Changing a minibinder against a DUF3263 protein

The starting design was a helical minibinder of 88 residues, lying against a mostly helical surface of its target, a DUF3263 domain-containing protein from Acidipropionibacterium. All the complexes here were modeled, and all the binding outcomes were predicted from them rather than measured.

Target: MMTDASQQHPDDDLASSDAALLEMEEDWQLGRITGDKEALIRDRLGISSPRYHQRLNELLDDPAAAAHSPALIGRLRRVRDQRRAARSADRLE

Starting design: SEELERLEKLLKKYAKQGNEEKAKETAREILLYLIKRGDPLKGAEIILEPMLDVIDNEEYGEFVLKFYKEQGVSEEKIEEFKRYHNGD

In silico complex, binder last:
């Protein structure tokens, strides 16, 4: 979180590879792209599907990612929070 | 193969239903099928996207590693999966 200075905007700190990853995930969820997602990830981002999902999870708590793709990050955080709440309830039962 | 395609469709069904128990059971069938054919990594690749409907990526990795160890998958193939999962 920025405190006193316009040191940097969070979206200015987002690596271009991270921005491309977020844009691809949003396009996928909106149905703008379809087909073989693993092949698209490799062709566009040069990484494997597990790396893609690992990075996406890391970005959920990155302010630059939230600034870049607020609707996507908001949705994904809600899914994560629902899973965490469900697992805590199971352990208490 | 037709058997693998059937299992994959079944996995997607259970995962979309949120049925973690049946999704894991079906995923183990897919993993075992590919282990017996000498290509355990392919099995892990096939189950990843549907399993993420019911578990997260870290749990997916633990799930696959646990099953590989139970089935006696070689250390070489286990390391290959770890490299895949780490996104090398």
């Amino acid at each position: 979180m920025m405190t006193d200075a316009s040191q940097q905007h969070p979206d200015d700190d987002l690596a271009s590879s991270d921005a491309a990853l977020l844009e691809m995930e949003e396009d996928w969820q909106l149905g703008r792209i379809t087909g073989d997602k693993e092949a698209l990830i490799r062709d566009r981002l040069g990484i494997s599907s597990p790396r893609y999902h690992q990075r996406l999870n890391e970005l959920l708590d990155d302010p630059a990612a939230a600034a870049h793709s607020p609707a996507l990050i908001g949705r994904l955080r809600r899914v994560r929070d629902q899973r965490r709440a469900a697992r805590s309830a199971d352990r208490l039962e | 193969s037709e058997e693998l395609e059937r299992l994959e469709k079944l996995l997607k069904k259970y995962a979309k239903q949120g049925n973690e128990e049946k999704a894991k059971e079906t995923a183990r069938e897919i993993l075992l099928y590919l282990i017996k054919r000498g290509d355990p990594l392919k099995g892990a690749e096939i189950i990843l996207e549907p399993m993420l409907d019911v578990i997260d990526n870290e749990e997916y990795g633990e799930f696959v590693l646990k099953f590989y160890k139970e089935q006696g998958v070689s250390e070489e193939k286990i390391e290959e999966f770890k490299r895949y999962h780490n996104g090398d």

From binder helix 3, L48 rested on target S49 and P50, while E49 and L52 met target H53. Binder N57 and Y84 also gathered around target P50, and binder E20 and E59 formed salt bridges with target R87. Each step changed the running best, initially this design.

The first step was E49L/Y84M. Binder E49 had hydrogen-bonded to target S49 and H53, while Y84 lay on target P50 and bonded through its backbone to target S48. The variant showed a loss in predicted affinity and was set aside. It had no reliable modeled position. Losing the glutamate's hydrogen bonds may have mattered, but so may losing the aromatic ring.

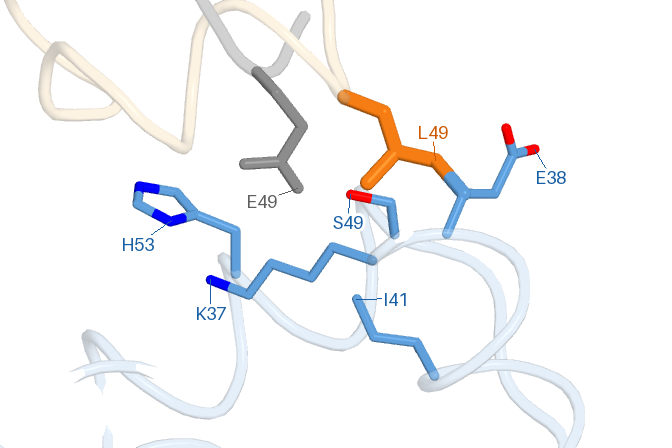
E49L, with the old side chain gray, the new one orange, and target K37, E38, I41, S49 and H53 blue. Each close-up shows one of several predicted models, with close polar atoms joined by dashes; some don't hold up in repeat predictions, and the text doesn't count them.

E49Q/Y84V altered the same contacts around target H53 and P50, using an amide and a small branched residue. This read as a probable loss in computed affinity, again with uncertain placement. Glutamine can still hydrogen-bond, so perhaps the missing charge or ring was responsible.

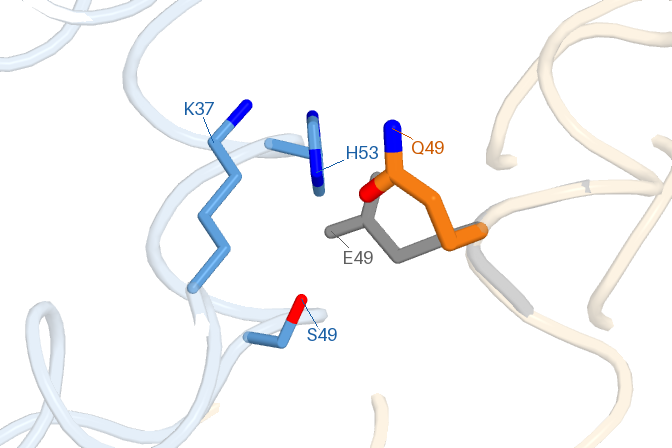
E49Q laid onto the earlier design's pose, with target K37, S49 and H53.

E45D shortened a helix 3 glutamate that only grazed target E38. For this change, predicted binding was lower. No dependable arrangement emerged, and so faint an original contact did not explain the loss.

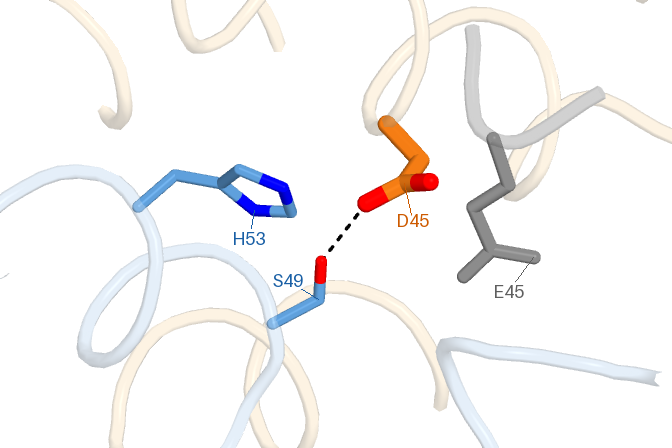
E45D, with target S49 and H53.

E59V/G87L replaced the helix 4 partner of target R87 and a loop glycine that brushed target S48 and R51. Modeled affinity worsened, and the binder's position was unresolved. Valine cannot form a salt bridge, though leucine may also have restricted the loop.

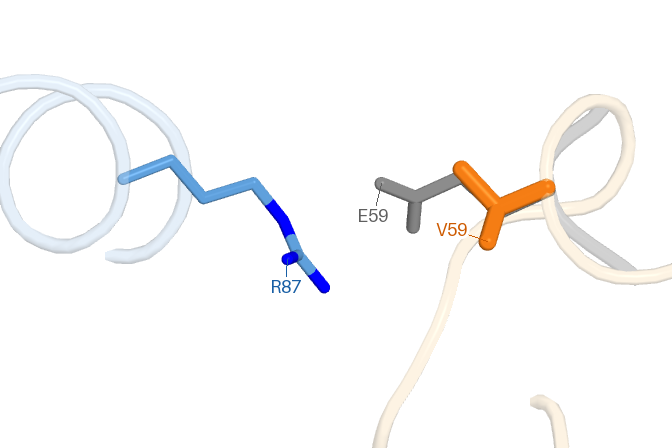
E59V laid onto the earlier design's pose, with target R87.

E59W alone exchanged that partner of target R87 for a large aromatic residue. Under this variant, interaction was predicted to be disfavored. The new contacts were uncertain, but the result suggested that bulk could not replace the charge pair.

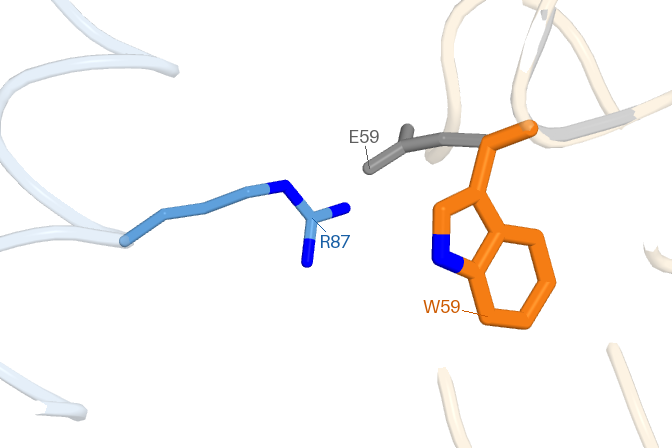
E59W laid onto the earlier design's pose, with target R87.

D56Q/E59D neutralized a loop aspartate at the fringe of target R83 and shortened the acid paired with target R87. The binder was now expected to bind less readily and could not be placed reliably. Reach may have mattered as well as charge at position 59, although D56Q could also have been responsible.

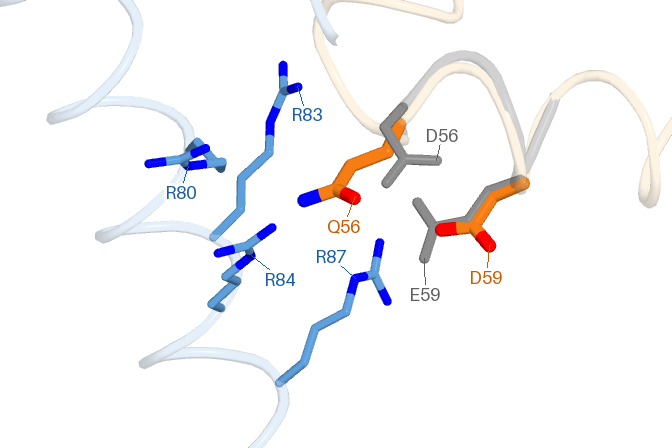
D56Q/E59D laid onto the earlier design's pose, with target R80, R83, R84 and R87.

V54I enlarged a helix 3 valine that lightly touched target R83 and R87. Predicted affinity came out about level, so the start remained the running best. Isoleucine made similarly faint contacts, suggesting that its extra carbon found little to do. Binder E20 lost its salt bridge to target R87 without an evident net cost.

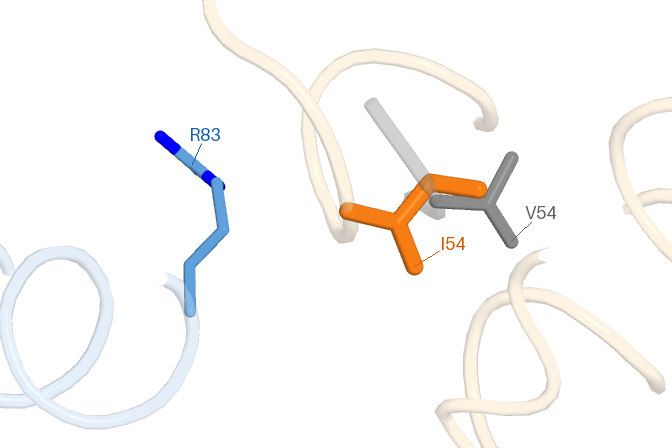
V54I, with target R83.

E45Q/D56E neutralized the glutamate grazing target E38 and lengthened the aspartate near target R83. This read as a large gain in predicted affinity, and the variant became the running best. Binder Q45 settled against target E38, and E56 formed a salt bridge with target R83. Relief of repulsion and longer reach were both plausible reasons, but neither change was tested alone. The gain came despite binder E20 and E49 now lying near the like charges of target D90 and E25, respectively.

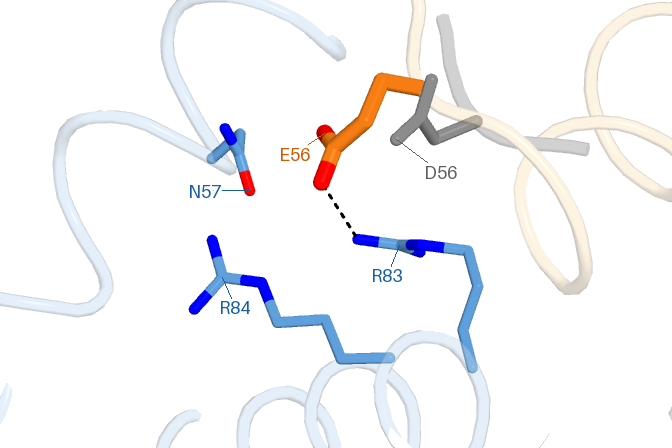
D56E, with target N57, R83 and R84.

V54Y put an aromatic ring where valine skimmed target R83 and R87. For this change, computed binding was far lower. Tyrosine scarcely engaged either arginine, and binder E49 lost its hydrogen bond to target H53. The ring may have shifted the interface, at a cost outweighing the separation of binder E20 from target D90.

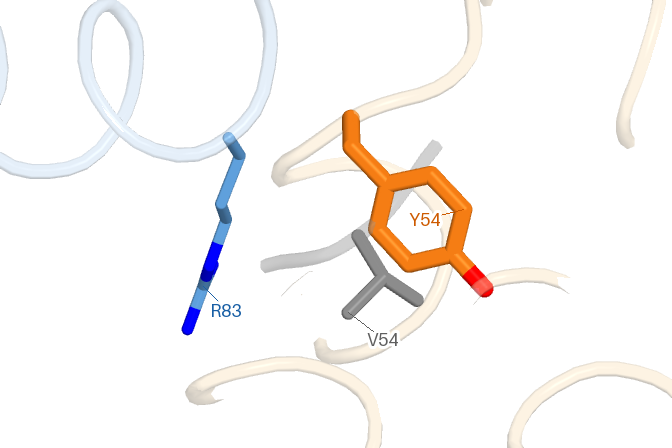
V54Y, with target R83.

L52H/N57W replaced a leucine that lay against target H53 and bonded through its backbone to target R83, along with a helix 4 asparagine then just brushing target P50 and Q54. Predicted affinity worsened greatly. Binder H52 still met target H53, and W57 spread across target P50, H53 and Q54. However, binder Y84 lost its hold on target E38 and its backbone bond to target S48. The added local packing apparently came at the expense of contacts elsewhere.

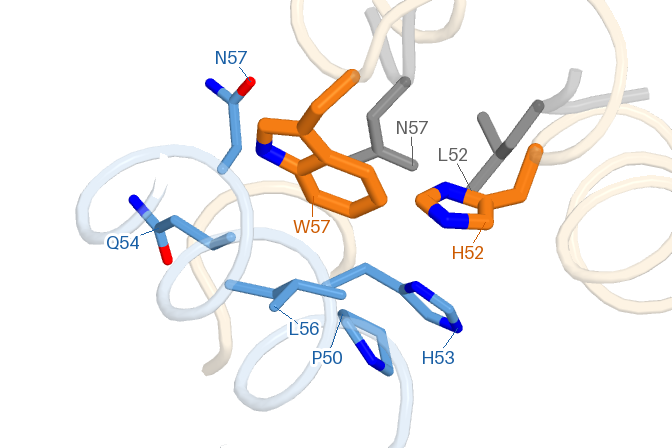
L52H/N57W, with target P50, H53, Q54, L56 and N57.

L52F/Y84R enlarged the same leucine and replaced the helix 5 tyrosine, which by now hydrogen-bonded to target E38 besides contacting target S48 and P50. Under this variant, modeled interaction was strongly disfavored, with no trustworthy placement. Arginine might seem suited to a nearby glutamate, but the original shape at either position may have mattered more.

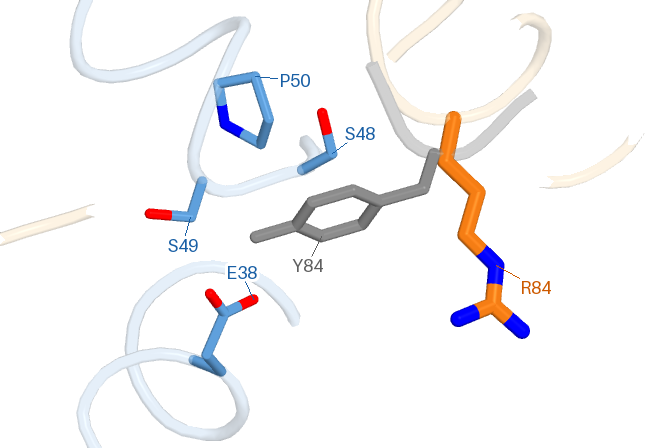
Y84R laid onto the earlier design's pose, with target E38, S48, S49 and P50.

D53E lengthened a helix 3 acid in marginal contact with target V79 and R83. The binder was expected to bind much as before, and the change was not kept. E53 only grazed target R83, consistent with a peripheral position. Binder E49 was no longer close to target E25, with no clear benefit.

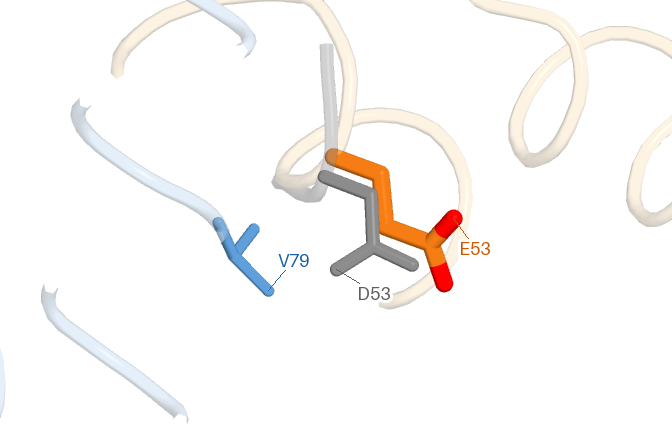
D53E, with target V79.

Y84V/H85V removed two helix 5 rings that lay on target P50, including the tyrosine bonded to target E38. The variant showed a large loss in predicted affinity, and its position was uncertain. Valines probably covered the proline less well, and their side chains cannot hydrogen-bond, though the two effects were not separated.

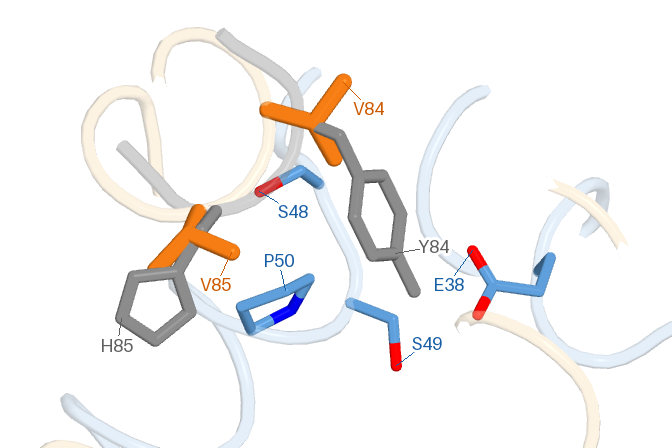
Y84V/H85V laid onto the earlier design's pose, with target E38, S48, S49 and P50.

G18L added a side chain to a loop glycine that had no consistent target contact. This read as a probable gain in computed affinity, and it joined E45Q/D56E in the running best. L18 nestled against target Q82 and A86, likely burying the alanine's methyl group and the nonpolar part of the glutamine.

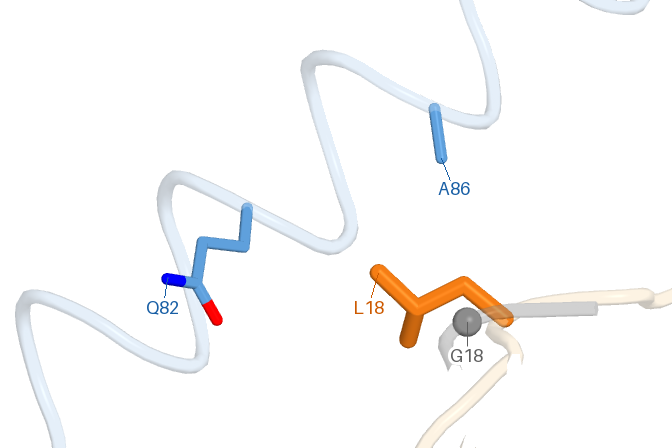
G18L, with target Q82 and A86.

E20D/E49L altered two binder acids. E20, in helix 2, paired with target R87 near target D90, while E49 by now formed a salt bridge with target K37 and a hydrogen bond with target H53. For this pair, predicted binding was far lower, and no reliable complex emerged. Leucine could supply neither polar interaction, and the shorter aspartate may have added to the loss.

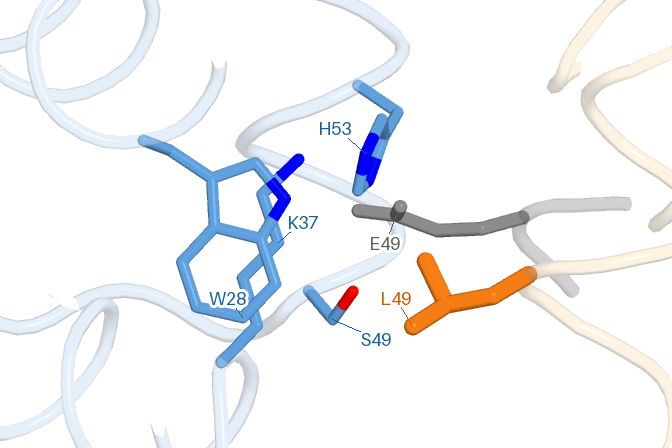
E49L, with target W28, K37, S49 and H53.

V54D/E56I put an acid where valine brushed target R83 and R87, and removed the acid paired with target R83. Modeled affinity worsened sharply, leaving the new contacts unresolved. Moving the charge probably sacrificed the salt bridge, and aspartate may also have unsettled helix 3.

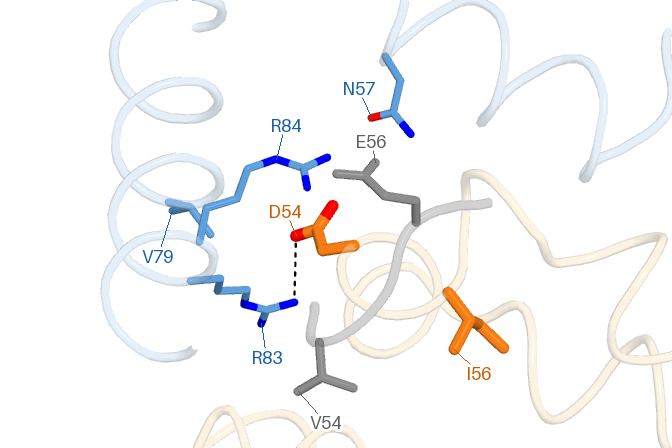
V54D/E56I, with target N57, V79, R83 and R84.

N57V replaced the binder asparagine, then hydrogen-bonded to the backbone of target P50. Under this variant, interaction was predicted to be favored, and it became the running best. V57 fitted against target H53 and Q54. Binder V54 gained a backbone hydrogen bond to target R87 and E56 a salt bridge to target R84, although binder K24 approached the like charge of target R87. A compact nonpolar residue may have let the surfaces settle together where the bulky tryptophan, tried alongside L52H, had not.

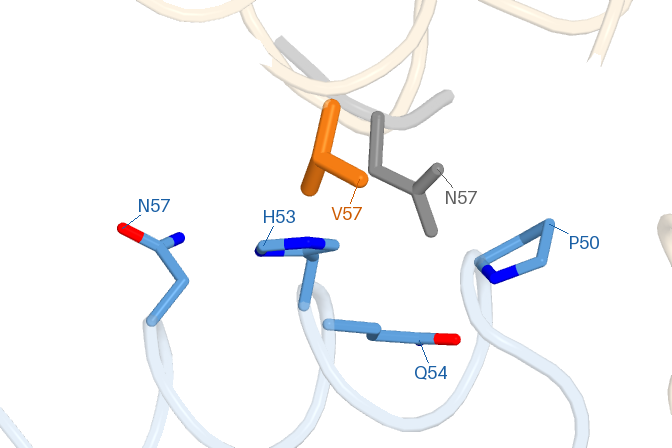
N57V, with target P50, H53, Q54 and N57.

The best design overall carried G18L/E45Q/D56E/N57V and had a confidently modeled interface. It was predicted to bind far better than the start.

Final design: SEELERLEKLLKKYAKQLNEEKAKETAREILLYLIKRGDPLKGAQIILEPMLDVIEVEEYGEFVLKFYKEQGVSEEKIEEFKRYHNGD

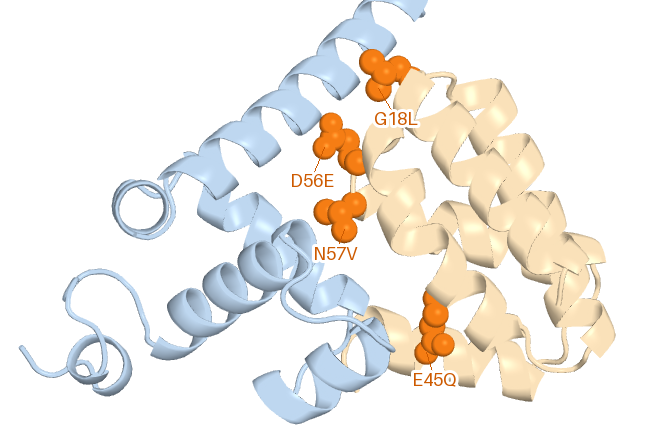
The whole final complex, with the target pale blue, the binder pale orange, and side chains that differ from the start as orange spheres.

The predictions favored a binder that covered target P50 and H53 while offering acids to the target's basic residues. Binder L48, L52, Y84 and H85 supplied the packing, helped by a compact valine at 57 and a leucine at 18 against target Q82 and A86. Glutamate suited binder positions 20 and 59 facing target R87, position 56 facing target R83 and R84, and position 49 facing target K37 and H53. Beside target E38, the favored design had a neutral glutamine at 45, though its contribution was never isolated.

The predictions argued against removing or shortening those glutamates, replacing Y84, or placing aspartate at 45 or tyrosine at 54. Rings at 52 and 57 also appeared only in variants with lower predicted affinity. Many of these cautions rested on paired changes, so they applied most firmly to the combinations tried.